Side-chain swaps in an antibody against a BrnT family toxin

The target is a BrnT family toxin from Cyanophyceae, the cyanobacteria. Its site centers on a strand running from L40 to E43, the loops on either side, and nearby hydrophobic residues such as F35, M54 and L56.

Target sequence: MTIFMQFREFDWDQSKRYSNIEKHRIDFAAVPPIFDGHCLIREDNRQDYQEIRMCLLGQLNGIICYVVYTIRGETCRLISARRANERERRKYQESIPQDGDC

The binder is an antibody Fv with these starting sequences: VH: EVQLVQSGAEVKKPGESLKISCKGSGYTFTSYRLGWVRQMPGKGLEWMGDIAPKNSRTTYSEKFKVQVTISADKSISTAYLQWSSLKASDTAMYYCARRIGDDDSWNLQALEYWGQGTLVTVSS VL: DIVMTQTPLSLSVTPGQPASISCRSSQSLLIFNAFNSLHWYLQKPGQSPQLLIYKASNRASGVPDRFSGSGSGTDFTLKISRVEAEDVGVYYCSQYTNFRYTFGQGTKVEIK

Structure prediction before any mutation:
Amino acid sequence: MTIFMQFREFDWDQSKRYSNIEKHRIDFAAVPPIFDGHCLIREDNRQDYQEIRMCLLGQLNGIICYVVYTIRGETCRLISARRANERERRKYQESIPQDGDC
Amino acid sequence: EVQLVQSGAEVKKPGESLKISCKGSGYTFTSYRLGWVRQMPGKGLEWMGDIAPKNSRTTYSEKFKVQVTISADKSISTAYLQWSSLKASDTAMYYCARRIGDDDSWNLQALEYWGQGTLVTVSS
Amino acid sequence: DIVMTQTPLSLSVTPGQPASISCRSSQSLLIFNAFNSLHWYLQKPGQSPQLLIYKASNRASGVPDRFSGSGSGTDFTLKISRVEAEDVGVYYCSQYTNFRYTFGQGTKVEIK
Repeated sequence: MTIFMQFREFDWDQSKRYSNIEKHRIDFAAVPPIFDGHCLIREDNRQDYQEIRMCLLGQLNGIICYVVYTIRGETCRLISARRANERERRKYQESIPQDGDC
Repeated sequence: EVQLVQSGAEVKKPGESLKISCKGSGYTFTSYRLGWVRQMPGKGLEWMGDIAPKNSRTTYSEKFKVQVTISADKSISTAYLQWSSLKASDTAMYYCARRIGDDDSWNLQALEYWGQGTLVTVSS
Repeated sequence: DIVMTQTPLSLSVTPGQPASISCRSSQSLLIFNAFNSLHWYLQKPGQSPQLLIYKASNRASGVPDRFSGSGSGTDFTLKISRVEAEDVGVYYCSQYTNFRYTFGQGTKVEIK
């Protein structure tokens, strides 16, 4: 049992899905598997959003992605997804345990 | 150097209003959520809610959502816990607490720094 | 709401002997295969709570190495390898998920 297994479903605004494909070349429909792997999470406090937003760094098909989402009950609502920038990739890589670290 | 200093003990009667404070120093106040924890006499810890001072976004425990108001004045690095009408059951120790990590930190939400507590006594 | 259940609720320990406290959550606390959002606090008599262990097994700054945390998912343990007089107080486990904290009932540790 993991916290990710508590998401029973994912949803999104279809207009935002299409704009995210156009802008970032990532389809929200392909994003859910990112939650099965090693992730970094934090709350997004940049603005006074109607719902609490989360920021996530995770790996999707070998590519480190930055995902913004919110939680509604047991549903994860995707808001945006993009490739991580170099600074974000470094943070993600630093968080992964290395074999032989003593 | 990180310090959370709370306002002094209060003795109140039922029906009165109250606002207690928690002043943060030794860190960038607007970069960390600050929470409130209740401890009734002889009882355990209960998280009441918290606030992000940068934008005043609050999160409340369902138990406390309509019981109290959490606010902050970032110009003086101070968070507040407020009752509009106290009840005898509000008699408790109240702590403020701050997370390990700031708004840019990942996976660090444990409560590392705690204030000294504010004892609120409500009796007829 | 995630319920945190501690056992035992009270523990009397001979100085120098080990102590073990169990914490069980009603739901898994393993966040995205990365960490367990489970933390341990000690409240010494007359004092504010202090953080002992965060993310199940990481000791907070200044915490002696006789304190260790273990477990994953729903079952967690705090161990004190050799209890000292300064270790008396009430131990709480807590979780953070879905933007909310909840605490266990507390375990009172006394020296006998």

All structures and outcomes here are computational predictions, untested by experiment. Antibody residues are marked heavy or light and numbered sequentially along each chain. Each variant makes one swap in the working design, the best so far, and is compared with it.

Problem: What does light A34T do in CDR-L1?

Solution: Predicted affinity rises sharply, and this variant becomes the working design. Threonine rests against target H38, as alanine does, and adds a hydrogen bond to the backbone of target C39. That bond plausibly helps anchor the loop, although contacts also shift elsewhere, including new ones with target F4 and M5.

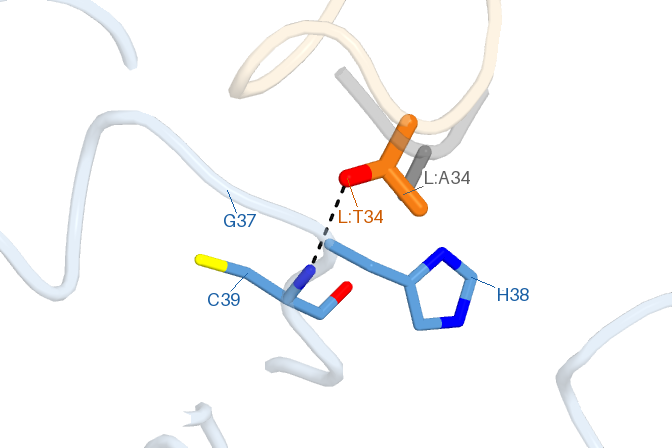
Light A34T beside target G37, H38 and C39, with the old side chain gray, the new one orange and the target blue. The close-ups each come from a single predicted structure, whose polar contacts are dashed; the text goes by what most predictions agree on, which may be fewer bonds.

Problem: How does heavy R33K fare in CDR-H1?

Solution: The variant is predicted to bind more tightly, and the swap is kept. Arginine hydrogen-bonds to target N45, whereas lysine forms a salt bridge with target E43. The charge is unchanged, but the shorter side chain seems to place it more usefully.

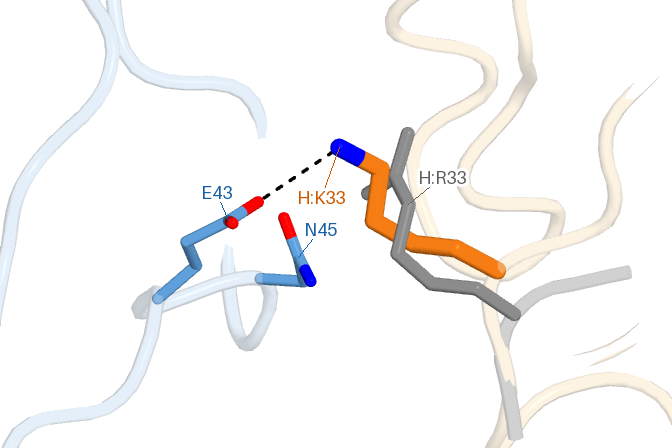
Heavy R33K with target E43 and N45.

Problem: What happens with heavy N107Y in CDR-H3?

Solution: Predicted affinity falls steeply, so asparagine stays. Both residues hydrogen-bond to the backbone of target C39 and I41, but tyrosine loses a backbone-to-backbone bond with I41. The bulky ring may keep the loop from lying properly along the target strand.

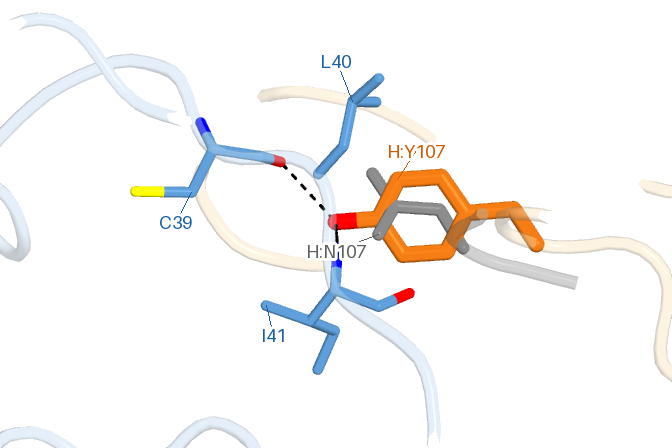
Heavy N107Y with target C39, L40 and I41.

Problem: What is the effect of light T34F?

Solution: This variant is predicted to bind much more weakly and is dropped. In the working design, threonine now hydrogen-bonds to the backbone of both target G37 and C39. Phenylalanine touches target H38, C39 and L40 but cannot make those bonds, and the extra packing apparently fails to compensate.

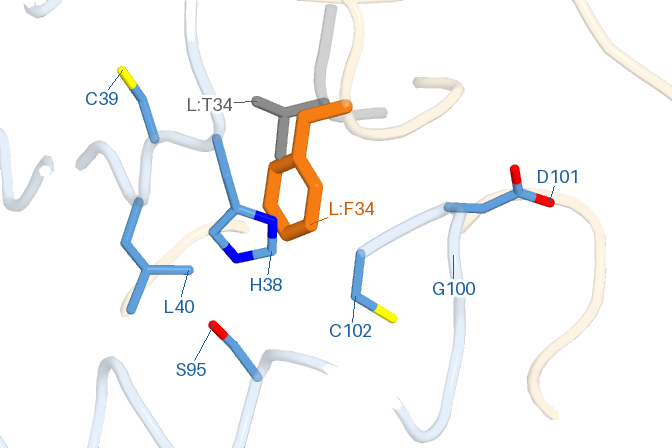
Light T34F with target residues including H38, C39 and L40.

Problem: How does light T34H compare?

Solution: Predicted affinity falls a long way, and threonine remains. Histidine hydrogen-bonds to target H38 and the C39 backbone, but the G37 bond is gone, and heavy W106 loses touch with target K91. Hydrogen bonding alone seems insufficient here, and size probably matters too.

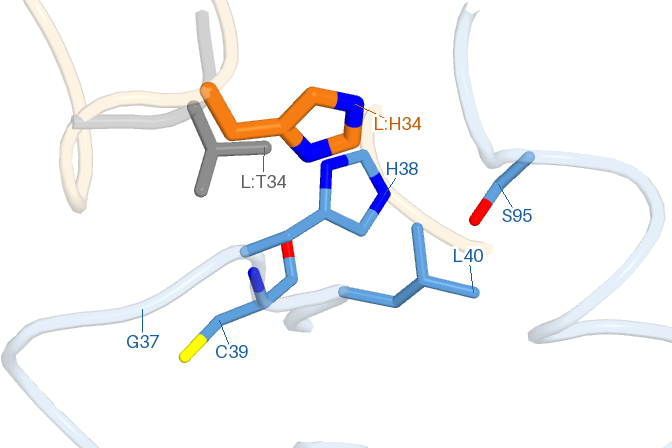
Light T34H with target residues including G37, H38 and C39.

Problem: What does light S28L do in CDR-L1?

Solution: Much weaker binding is predicted, so serine stays. Serine only grazes target T2, while leucine sits against I3. Light I31 and F32 both lose contact with target F4, and heavy D103 loses its bond to target N45. The new hydrophobic contact may come at the cost of rearranging the target's N-terminus.

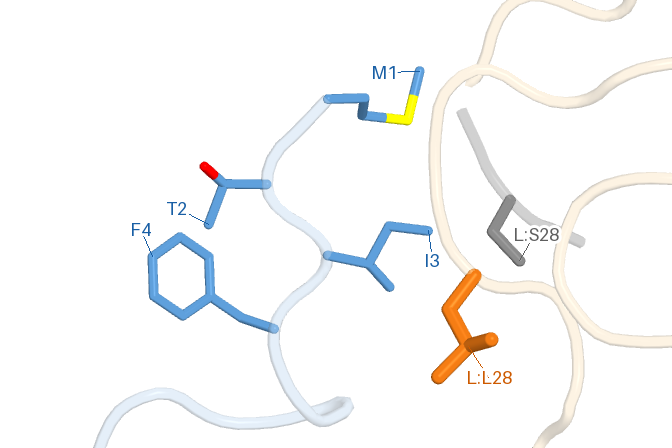
Light S28L with target M1 through F4.

Problem: How does light N98Q fare in CDR-L3?

Solution: Predicted affinity is essentially unchanged, and the swap is not kept. Asparagine just brushes target F4, and glutamine just brushes I3. Neither amide appears to contribute much.

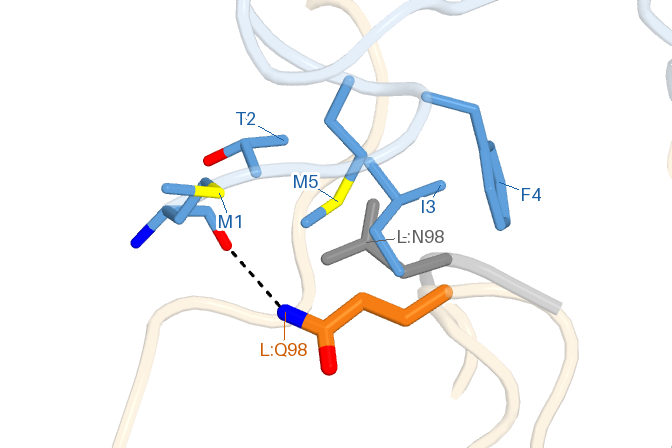
Light N98Q with target M1 through M5.

Problem: What happens with light F32G in CDR-L1?

Solution: The variant is predicted to bind far more weakly and is set aside. Phenylalanine nestles among target F4, F7, F35, C39, I41 and L56. Glycine has no side chain to cover this hydrophobic patch, which likely explains the loss. Heavy A52 and N55 also lose contacts with the target.

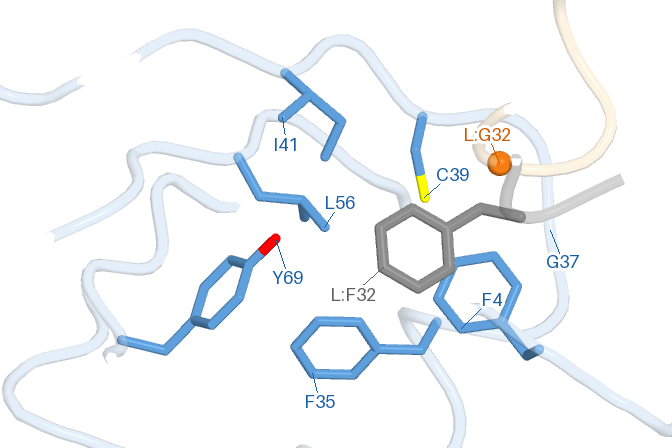
Light F32G with target residues including F35, C39, I41 and L56.

Problem: What about light F32Y?

Solution: Predicted affinity holds about level, and phenylalanine stays. Tyrosine keeps most of the same packing, dropping target F4 and adding a hydrogen bond to target Y69. The ring seems to do the work, with no net benefit from the hydroxyl.

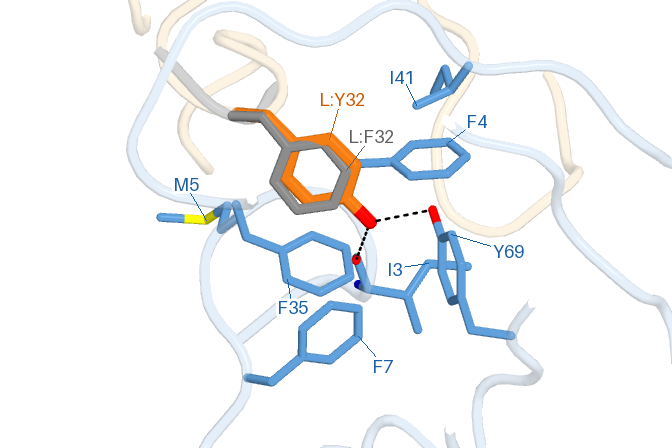
Light F32Y with target residues including F7, F35, I41 and Y69.

Problem: What is the effect of light T34A?

Solution: Predicted affinity falls, so threonine is retained. Returning to alanine preserves the contact with target H38 but removes the side-chain bonds to the G37 and C39 backbone. Although light F32 gains a backbone bond to target C39, being small is apparently not enough at this position.

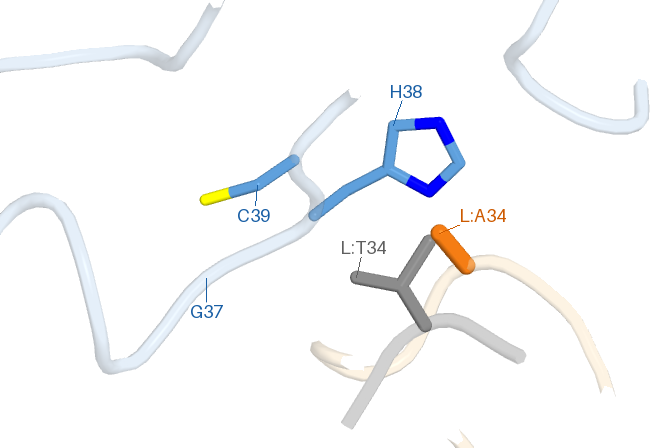
Light T34A with target G37, H38 and C39.

Problem: What does light T97K do in CDR-L3?

Solution: The variant is predicted to bind about as tightly and is not adopted. Threonine skims target F4, and lysine skims Q6. The added charge finds no steady partner, which fits a position at the rim of the interface.

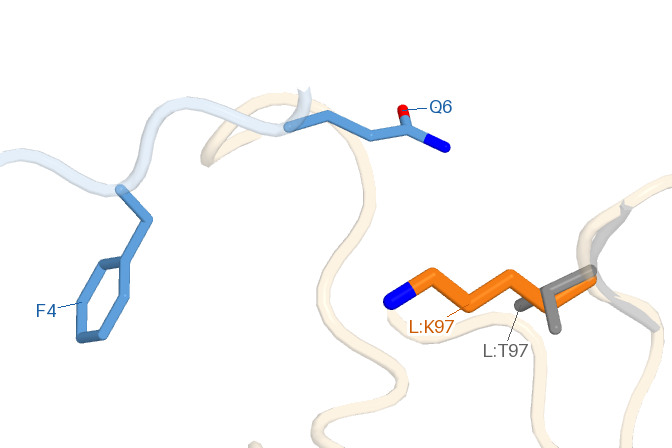
Light T97K with target F4 and Q6.

Problem: How does heavy R99N fare in CDR-H3?

Solution: Predicted affinity rises, and the swap joins the working design. Arginine forms a salt bridge with target E43, while asparagine has no lasting contact with the target. Nearby, heavy N55 gains contact with target N45 as heavy D103 loses it. These contacts do not readily explain the gain. Possibly, with heavy K33 already paired to target E43, a second positive charge crowds the spot.

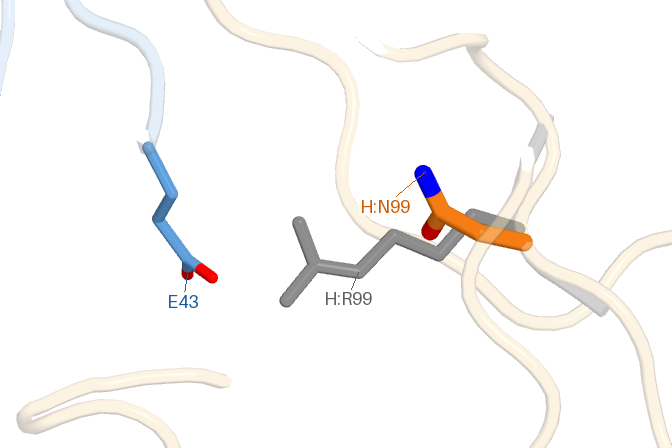
Heavy R99N with target E43.

Problem: What happens with heavy D103S in CDR-H3?

Solution: Predicted affinity hardly moves, and aspartate stays. Either residue makes only glancing contact with target R42 and E43. Neighboring heavy D104 loses its salt bridge to target R42, with no evident cost.

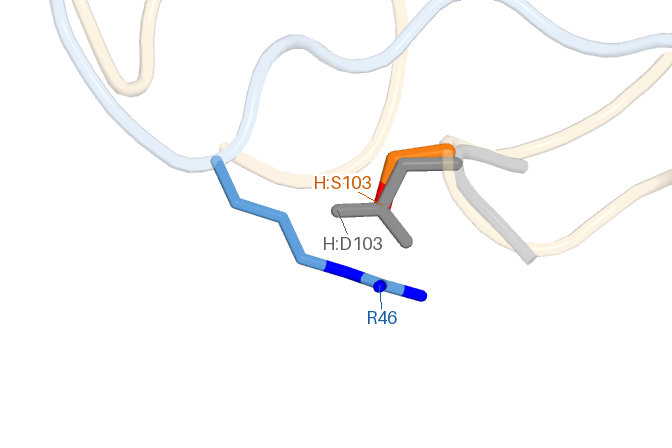
Heavy D103S with target R46.

Problem: What is the effect of light F32I?

Solution: The variant is predicted to bind more weakly and is dropped. Isoleucine still meets target C39 and I41 but misses F7 and F35, which phenylalanine reaches. A branched side chain seems to fill only part of the space that suits a ring.

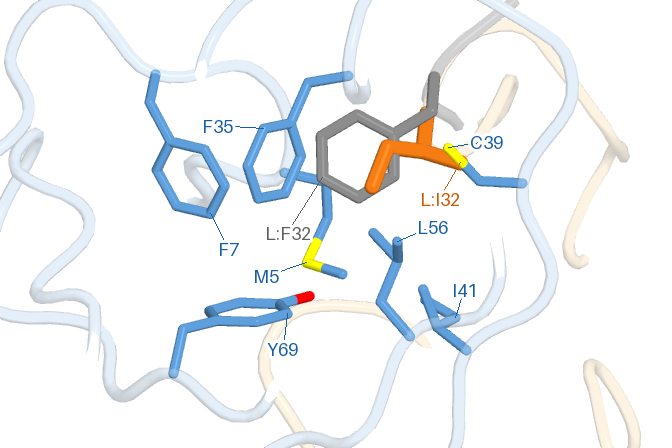
Light F32I with target residues including F7, F35, C39 and I41.

Problem: What does heavy N55G do in CDR-H2?

Solution: Predicted affinity falls sharply, so asparagine remains. Its amide hydrogen-bonds to the backbone of target N45 and Q47, whereas glycine merely grazes D48. Heavy K54 and R57 pick up contacts, but heavy D104 loses its hold on target R42. This suggests that the asparagine helps position the heavy chain beyond its own loop.

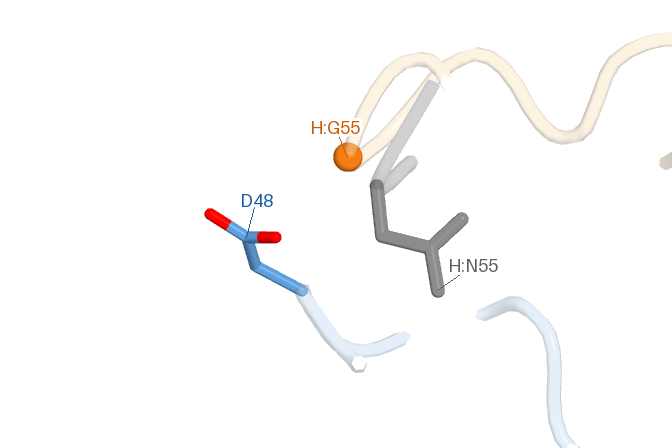
Heavy N55G near target D48, with the old binder laid onto the new pose.

Problem: How does heavy D104G fare in CDR-H3?

Solution: Weaker binding is predicted, and aspartate stays. Glycine keeps the backbone hydrogen bond to target R42 but cannot form the salt bridge. Since that bridge also disappears with heavy D103S at little cost, glycine's added flexibility may be part of the penalty.

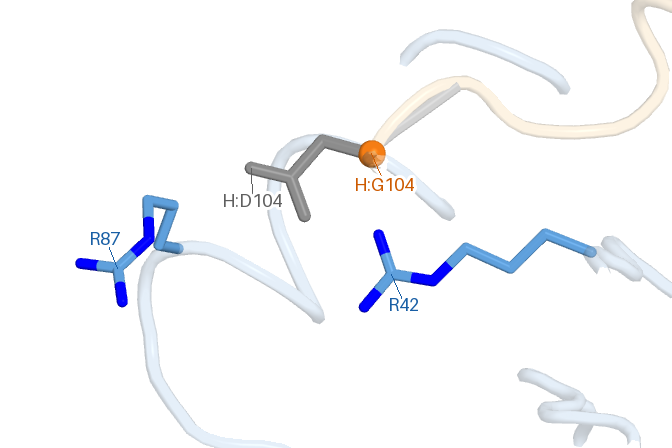
Heavy D104G with target R42 and R87.

Problem: What happens with heavy W106I in CDR-H3?

Solution: The variant is predicted to bind far more weakly, and tryptophan stays. Its broad ring system contacts target L40, I41, R42, C55, L56, L57, Y66 and K91. Isoleucine probably cannot span that surface, but the variant cannot be placed reliably on the target, so its contacts are unknown.

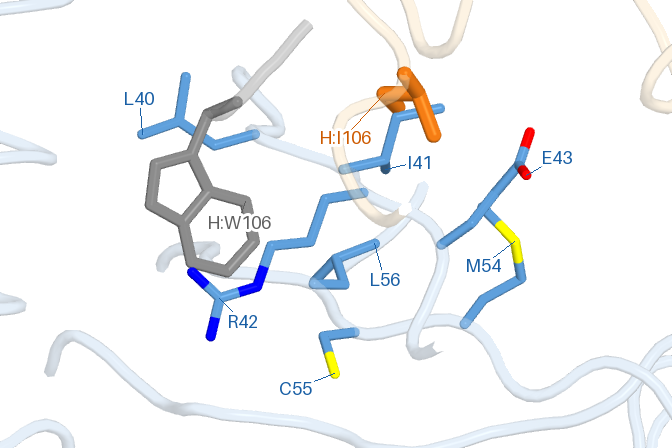
Heavy W106I laid onto the earlier design's pose, with target L40 through E43 and M54 through L56.

The best design overall carries light A34T and heavy R33K/R99N. It is predicted to bind much more tightly than the start, with a confidently modelled interface.

Final sequences: VH: EVQLVQSGAEVKKPGESLKISCKGSGYTFTSYKLGWVRQMPGKGLEWMGDIAPKNSRTTYSEKFKVQVTISADKSISTAYLQWSSLKASDTAMYYCARNIGDDDSWNLQALEYWGQGTLVTVSS VL: DIVMTQTPLSLSVTPGQPASISCRSSQSLLIFNTFNSLHWYLQKPGQSPQLLIYKASNRASGVPDRFSGSGSGTDFTLKISRVEAEDVGVYYCSQYTNFRYTFGQGTKVEIK

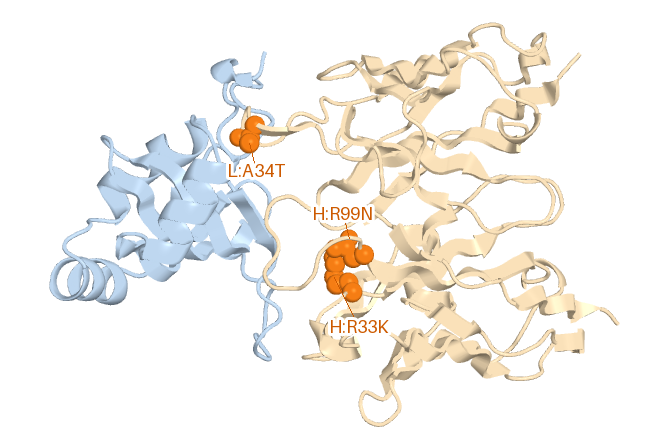
The final complex, with the target pale blue, the binder pale orange, and light A34T and heavy R33K/R99N as orange spheres.

Against this target, the predictions favor aromatic rings on two hydrophobic patches. Heavy 106 suits tryptophan, lying against target L40, L57, Y66 and their neighbors. Light 32 suits phenylalanine or tyrosine, either of which reaches target F7 and F35.

Around those rings, they favor compact polar side chains that bond to the target's backbone: threonine at light 34 for target C39, asparagine at heavy 107 for target C39 and I41, and asparagine at heavy 55 for target N45 and Q47. Charge works best when placed selectively, with lysine at heavy 33 facing target E43, aspartate at heavy 104 facing target R42, and neutral asparagine at heavy 99 once that lysine is present.

The predictions argue against rings at light 34 or heavy 107, leucine at light 28, smaller replacements for the two aromatic anchors, and glycine at heavy 55 or 104. Light 97, light 98 and heavy 103 only skim the target and tolerate the swaps tried there.